Substitutions in a minibinder for an FHA domain-containing protein

The target is an FHA domain-containing protein from Actinomycetota.

Target sequence: MASLEIEGVEQTIDLQDKTEHTLGRMDSASHSYPDVDLNPFNAADAGVSRRHAKITRLGEDRYYVMDLSSTNYTFVNGEQLEPFEPKVLTDGDEILLGTLKLFFRA

Starting binder sequence: EERRRRRFNMRFARGVEGFRKLFREAGLDISPDEFNAIVAELKAMMEEEEAERLARAKKKKKKKKQ

Co-folded model of the target and the binder:
């Protein structure tokens, strides 16, 4: 059962409902409608882009993340991702969107 | 424009190679049709992002001119 935890937030984000989840800030004026809207978690101040990253399920239990050419980058365990290059996620991985810290749970 | 196209092509090539490496290391037996669909989706995402970036730049130029 895969999910995302947000540092300091009790609520978790379920990744099981779809094979793909775009992470970012919803903004109707620019027609941004990510699958996961991070606005409730102060994402704008953290430097999260409207379309920041995408997490995709491969097969049964494998996930990867991809930076969508975000302004403030995506980091996995401190490593900055190249835009549009997939990175495999494992349980406990720290995902940083700008300064917003998430944890991947498999 | 030439620099933008070159950057796009490099990022696209890195993404495609990244998927090849990912499937190889995971031992996933992905059909050519499935791989081509992933690559097509990757390219579409990158094209959409590039188009949106260019549209924002054009809006800035129009706003500055007024």
């Amino acid at each position: 059962m895969a999910s995302l935890e947000i540092e300091g937030v009790e609520q978790t984000i379920d990744l099981q409902d779809k094979t793909e989840h775009t992470l970012g800030r919803m903004d109707s004026a620019s027609h941004s409608y990510p699958d996961v809207d991070l606005n409730p978690f102060n994402a704008a101040d953290a430097g999260v882009s409207r379309r920041h990253a995408k997490i995709t399920r491969l097969g049964e239990d494998r996930y990867y993340v991809m930076d969508l050419s975000s302004t403030n980058y995506t980091f996995v365990n401190g490593e900055q991702l190249e835009p549009f290059e997939p990175k495999v996620l494992t349980d406990g991985d720290e995902i940083l969107l700008g300064t917003l810290k998430l944890f991947f749970r498999a | 424009e030439e620099r933008r196209r070159r950057r796009f092509n490099m990022r696209f090539a890195r993404g495609v190679e990244g998927f090849r490496k990912l499937f190889r290391e995971a031992g996933l037996d992905i059909s050519p049709d499935e791989f081509n669909a992933i690559v097509a989706e990757l390219k579409a995402m990158m094209e959409e992002e590039e188009a949106e970036r260019l549209a924002r730049a054009k809006k800035k130029k129009k706003k500055k001119k007024q």

All structures and changes in binding described here are predictions, not measurements.

1. Problem: What does A to V at position 26, in the binder's first helix, do? Solution: The predicted effect is positive. The backbone keeps its hydrogen bond to target R62, and valine adds contact with target R62 and V88. Its branched, nonpolar side chain probably fills space that alanine leaves empty. This variant becomes the baseline, the best design so far.

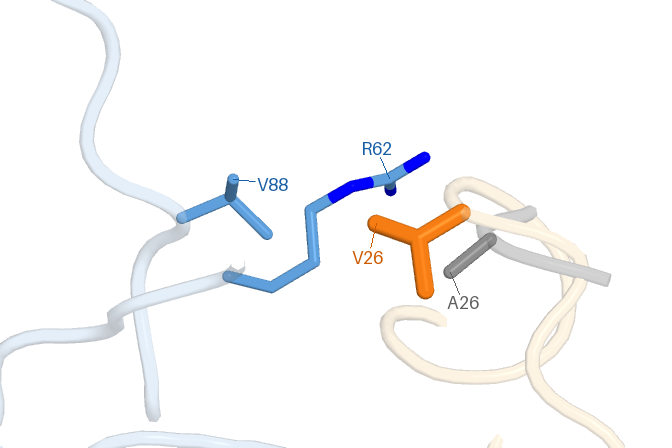
A to V at binder position 26 beside target R62 and V88, with the old side chain gray, the new one orange and target residues blue. The close-ups each come from a single predicted structure, whose polar contacts are dashed; the text goes by what most predictions agree on, which may be fewer bonds.

2. Problem: How does the first helix take G to V at position 18 together with F to I at position 19? Solution: Binding is predicted to be greatly impaired. In the baseline, G18 grazes target P86 while F19 lies against target Y64, M66 and P86. The variant cannot be placed reliably, so its contacts are unknown. Losing the aromatic ring is a plausible cause, but the substitutions are not separated, and both are dropped.

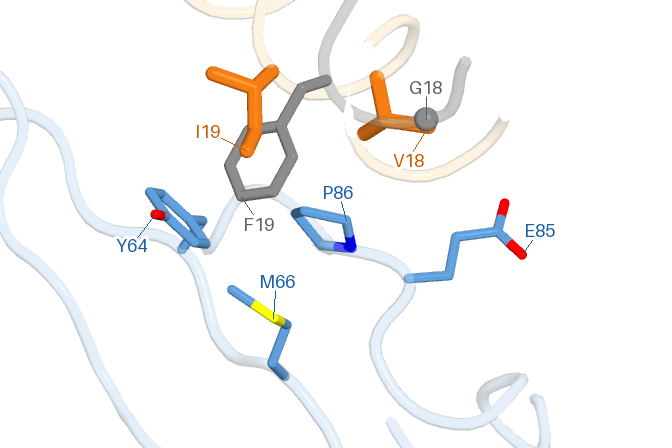
G to V at position 18 and F to I at position 19, with target Y64, M66, E85 and P86.

3. Problem: What follows from G to A at position 18, plus M to I at position 46 and R to A at position 56 in the second helix? Solution: The variant is inferior by the score. A18 rests against target E85 and P86, I46 still meets target F84, and A56 removes a positive charge near target R50. Meanwhile, binder L42 loses target M66, and binder M45 trades target K54 for F84. These contacts single out no cause, and the baseline stands.

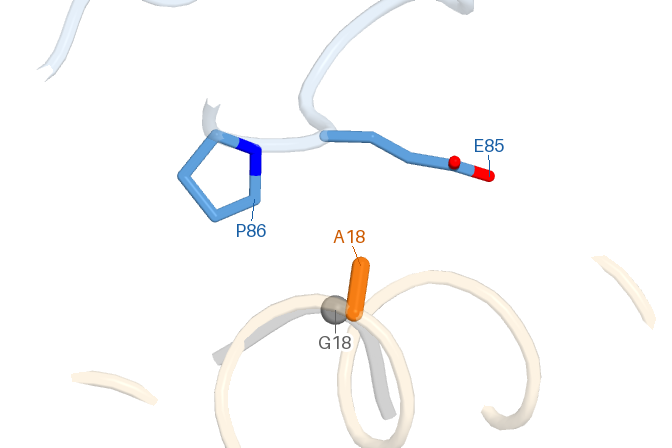
G to A at position 18, with target E85 and P86.

4. Problem: What about two second-helix substitutions, A to R at position 44 and E to R at position 52? Solution: The variant is predicted to bind more tightly. Position 44 makes no lasting contact before or after. E52 only brushes target R51, whereas R52 lies against it. Arginines can stack despite their like charges, but neither substitution can be credited alone. Both enter the baseline.

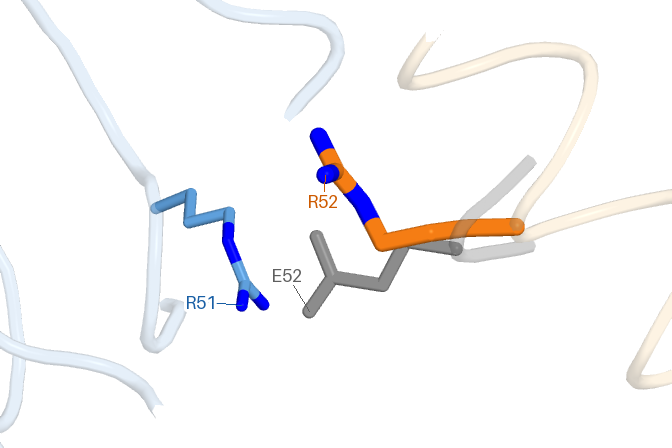
E to R at position 52, with target R51.

5. Problem: Does K to P at position 64, near the binder's C-terminus, matter? Solution: Predicted binding is essentially unchanged. Neither residue engages the target, although distant binder R11 picks up contact with target P83. Proline disrupts helices, but this close to the end there is probably little to disrupt. It is not kept.

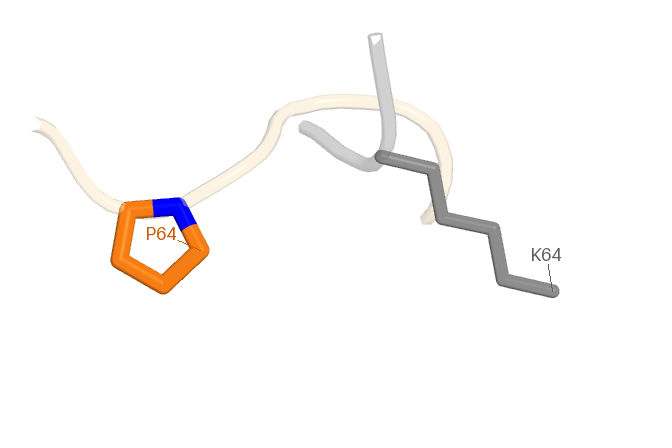
K to P at position 64, with the old binder laid onto the new pose and no target residue close enough to draw.

6. Problem: What comes of G to L at position 15, in the first helix, with E to V at position 41, in the second? Solution: The predicted effect is neutral. Leucine settles against target F84 and E85, which glycine only skims, while position 41 stays on the fringe of target K54. Binder R11 gains a salt bridge to target E82 and a hydrogen bond to the P83 backbone. Binder M45 shifts from target K54 to F84, and L42 loses target M66. Gains and losses may cancel, and the baseline is unchanged.

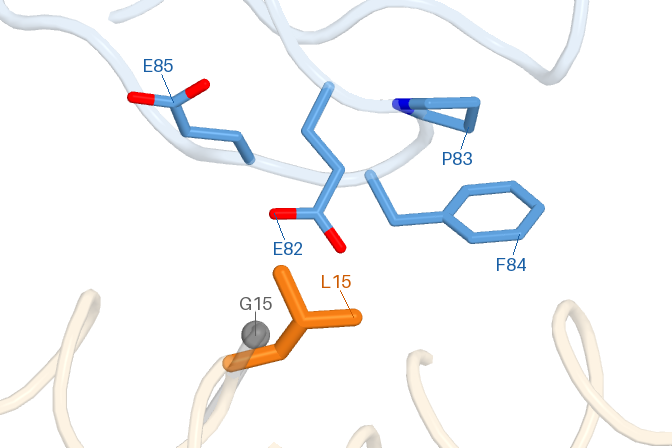
G to L at position 15, with target E82, P83, F84 and E85.

7. Problem: And G to L at position 15 combined with L to V at loop position 28 and I to V at second-helix position 38? Solution: This variant is more likely to bind, by the model. L15 again meets target F84 and E85, and binder R11 makes the same polar links. V28 keeps leucine's contact with target L58, position 38 stays clear of the target, and binder L22 adds target K87. The contacts with target M66 and K54 lost in variant 6 go here too. Since that variant also has L15, the leucine cannot simply take the credit. All three substitutions are carried forward.

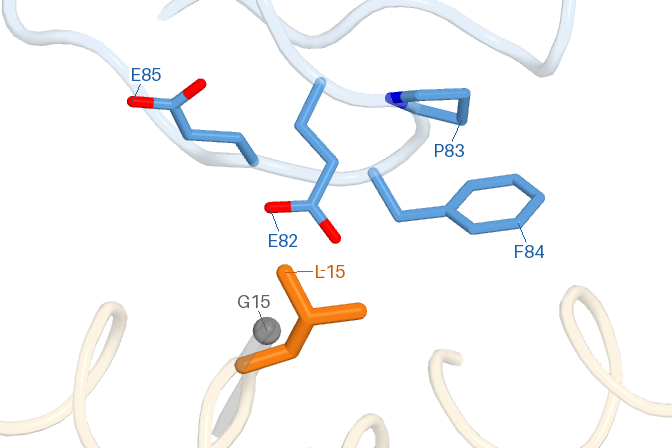
G to L at position 15 in this variant, with target E82, P83, F84 and E85.

8. Problem: How does the second helix respond to E to V at position 41 and E to H at position 49? Solution: The predicted effect is strongly negative. Position 41 loses its faint contact with target K54. H49 still touches target S69 and F84 but lacks glutamate's hydrogen bond to S69, and binder R52 moves close to the like charge of target R51. Removing two acidic residues may suit this basic patch poorly. Neither substitution is kept.

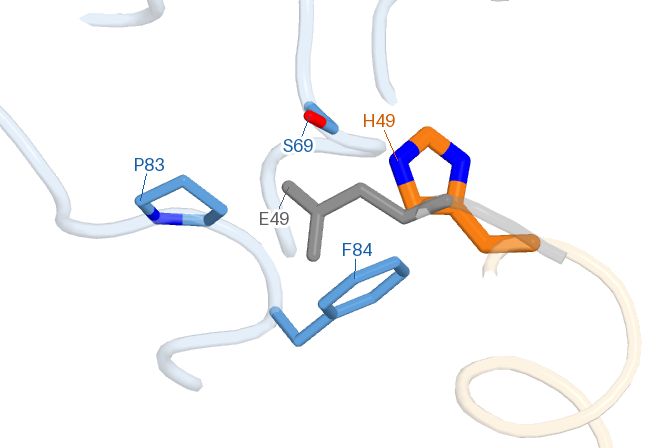
E to H at position 49, with target S69, P83 and F84.

9. Problem: What if E to V at position 41 is paired with M to S at position 45, one helical turn along? Solution: The binder is predicted to bind far more weakly. Its pose shifts, bringing V41 against target E20. S45 still reaches target F84 and hydrogen-bonds to target K54, but binder R11 and R14 both lose their salt bridges to target E82. Small, polar serine may be a poor replacement for methionine's bulk, though it is not tested alone. The baseline holds.

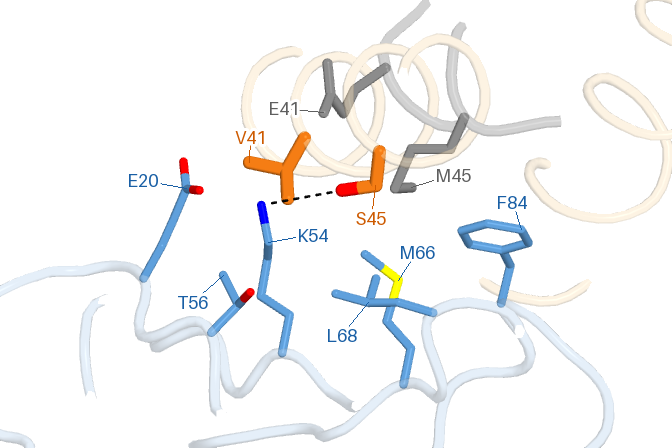
M to S at position 45 and E to V at position 41, with target E20, K54, T56, M66, L68 and F84.

10. Problem: What is the effect of K to A at position 60, late in the second helix? Solution: The score stays about level. Neither side chain makes a persistent contact with the target, and both suit a helix, which likely explains the indifference. Lysine stays.

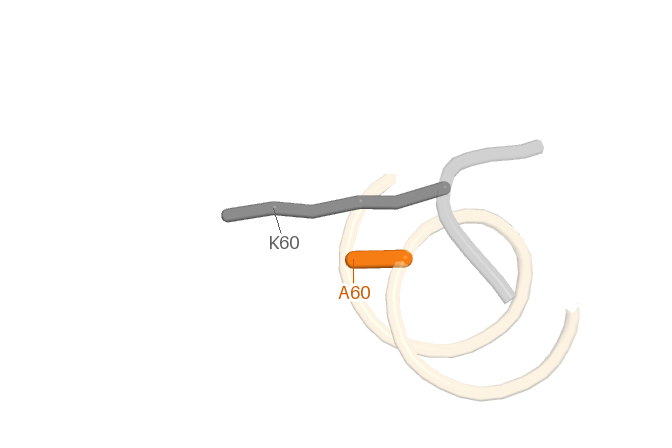
K to A at position 60, with no target residue close enough to draw.

11. Problem: What does E to H at position 49 do by itself? Solution: It is predicted to impair binding severely. This time histidine keeps the hydrogen bond to target S69 as well as contact with S69 and F84, while binder R11 loses its salt bridge to target E82. The local contacts do not explain the drop, though glutamate's charge or shape may matter. This substitution could account for variant 8 on its own, and it is discarded.

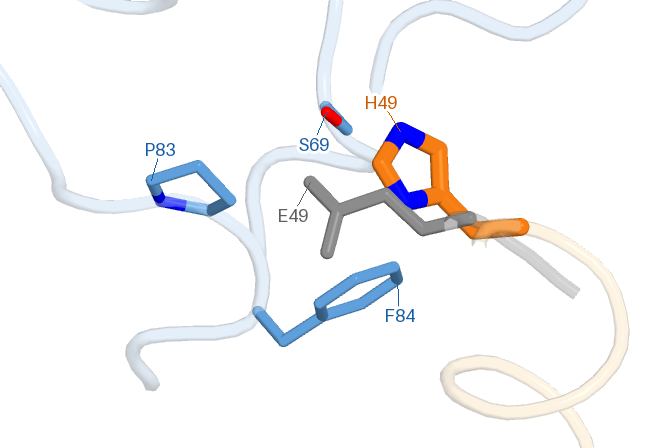
The lone E to H substitution at position 49, with target S69, P83 and F84.

12. Problem: How do L to A at position 22, M to S at position 45 and M to L at position 46 fare together? Solution: The variant is much less likely to bind, by the model. First-helix L22 nestles among target Y64, P86, K87 and V88, whereas alanine only grazes P86 and V88. S45 and L46 keep contact with target F84, and S45 hydrogen-bonds to target K54. The pose shifts, costing binder R11 its polar links and binder F19 its contact with target M66. Lost nonpolar bulk is a likely cause, and none of the three is kept.

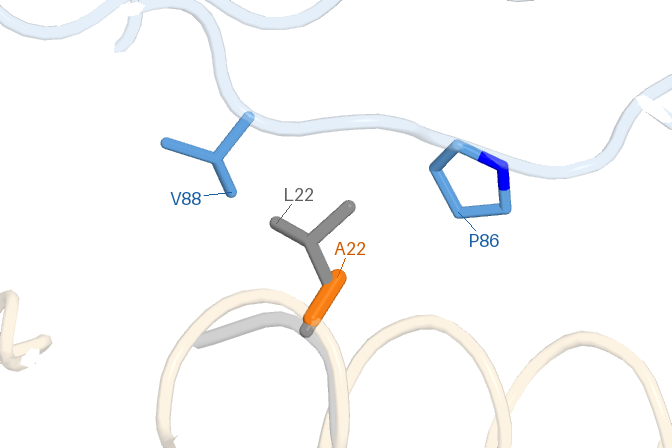
L to A at position 22, with target P86 and V88 and the old binder laid onto the new pose.

13. Problem: What happens with L to I at position 22? Solution: The model sees little difference in binding. Isoleucine retains target Y64, P86 and V88 but lets go of K87, and binder V26 gains target L58. A nonpolar side chain of equal size seems to serve as well. The baseline keeps leucine.

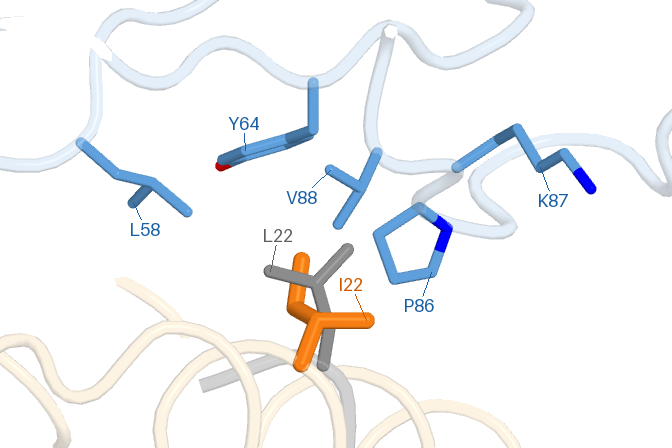
L to I at position 22, with target L58, Y64, P86, K87 and V88.

14. Problem: What about G to A at position 18 alone? Solution: The predicted effect is negligible. The added methyl group firms up a glancing contact with target P86, to no evident benefit, and is not adopted. This suggests that the loss in variant 3 involves position 46 or 56, although that baseline is different.

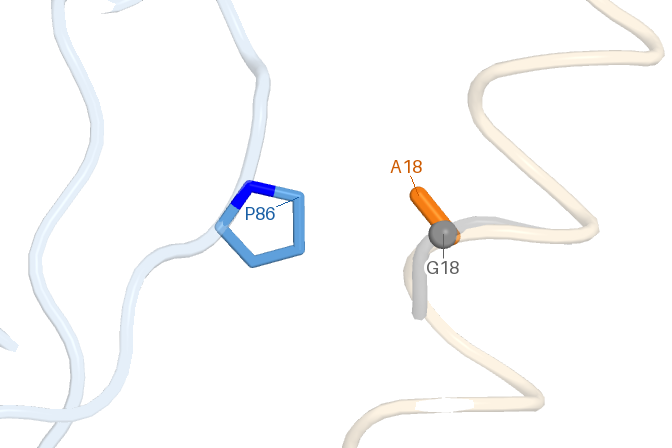
G to A at position 18, with target P86.

15. Problem: How does L to K at position 22 play out? Solution: The variant is far inferior by the score. Lysine gives up leucine's nonpolar contacts, forming a salt bridge with target E79 while sitting near positively charged target K87. The pose moves, binder F19 loses target Y64 and M66, and binder L15 loses target F84. The salt bridge apparently cannot repay the lost packing, so leucine remains.

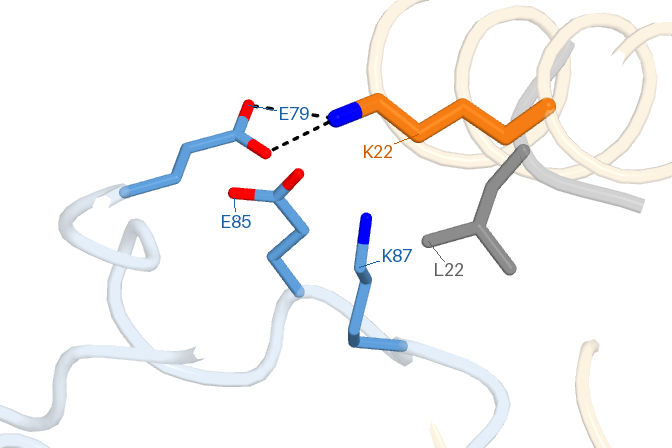
L to K at position 22, with target E79, E85 and K87 and the old binder laid onto the new pose.

16. Problem: What does F to V at position 19 do? Solution: Much weaker binding is predicted. Phenylalanine spans target Y64, M66 and P86, whereas valine only brushes P86. It seems too short to cover this patch, which may also apply to isoleucine in variant 2. Phenylalanine stays.

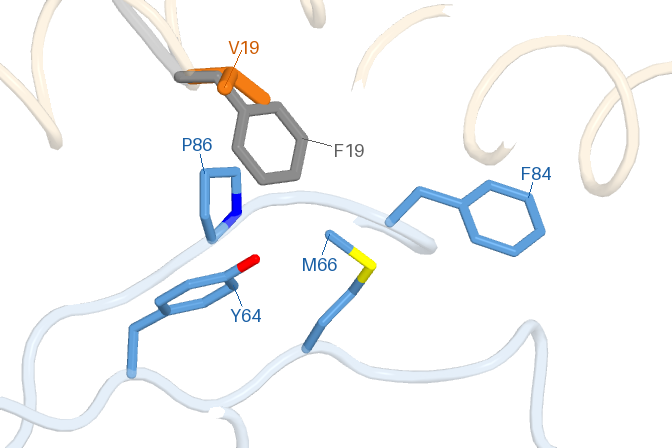
F to V at position 19, with target Y64, M66, F84 and P86.

The best design overall is variant 7, which differs from the start by L15, V26, V28, V38, R44 and R52. It is predicted to bind far more tightly than the starting binder, with a confidently modelled interface.

Final binder sequence: EERRRRRFNMRFARLVEGFRKLFREVGVDISPDEFNAVVAELKRMMEEEEARRLARAKKKKKKKKQ

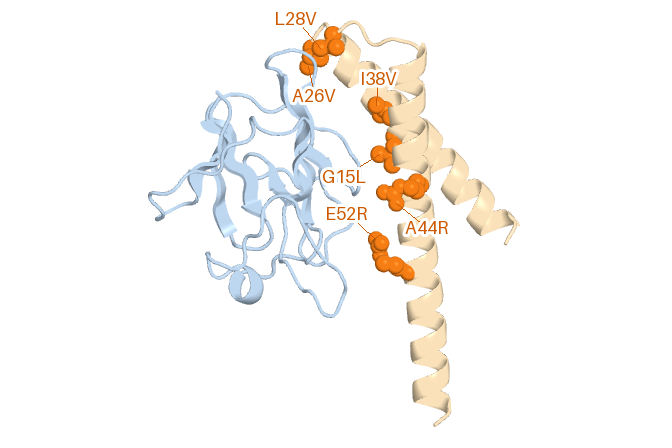
The final complex, with the target pale blue, the binder pale orange and side chains that differ from the start as orange spheres.

For this target, the predictions favor nonpolar coverage of its Y64, M66, P86 and V88. The binder supplies phenylalanine at position 19, leucine or isoleucine at 22, and valine at 26, whose backbone also hydrogen-bonds to target R62. Binder F23 and V28 cover target L58, while binder L15, L42, M45 and M46 surround target F84.

Among polar contacts, the favored design pairs binder R11 and R14 with target E82, and binder E49 with target S69. The predictions argue against a small residue at 19, lysine at 22, histidine at 49 and, less certainly, alanine at 22 or serine at 45. The substitutions tried at binder positions 60 and 64, away from the target, make little predicted difference.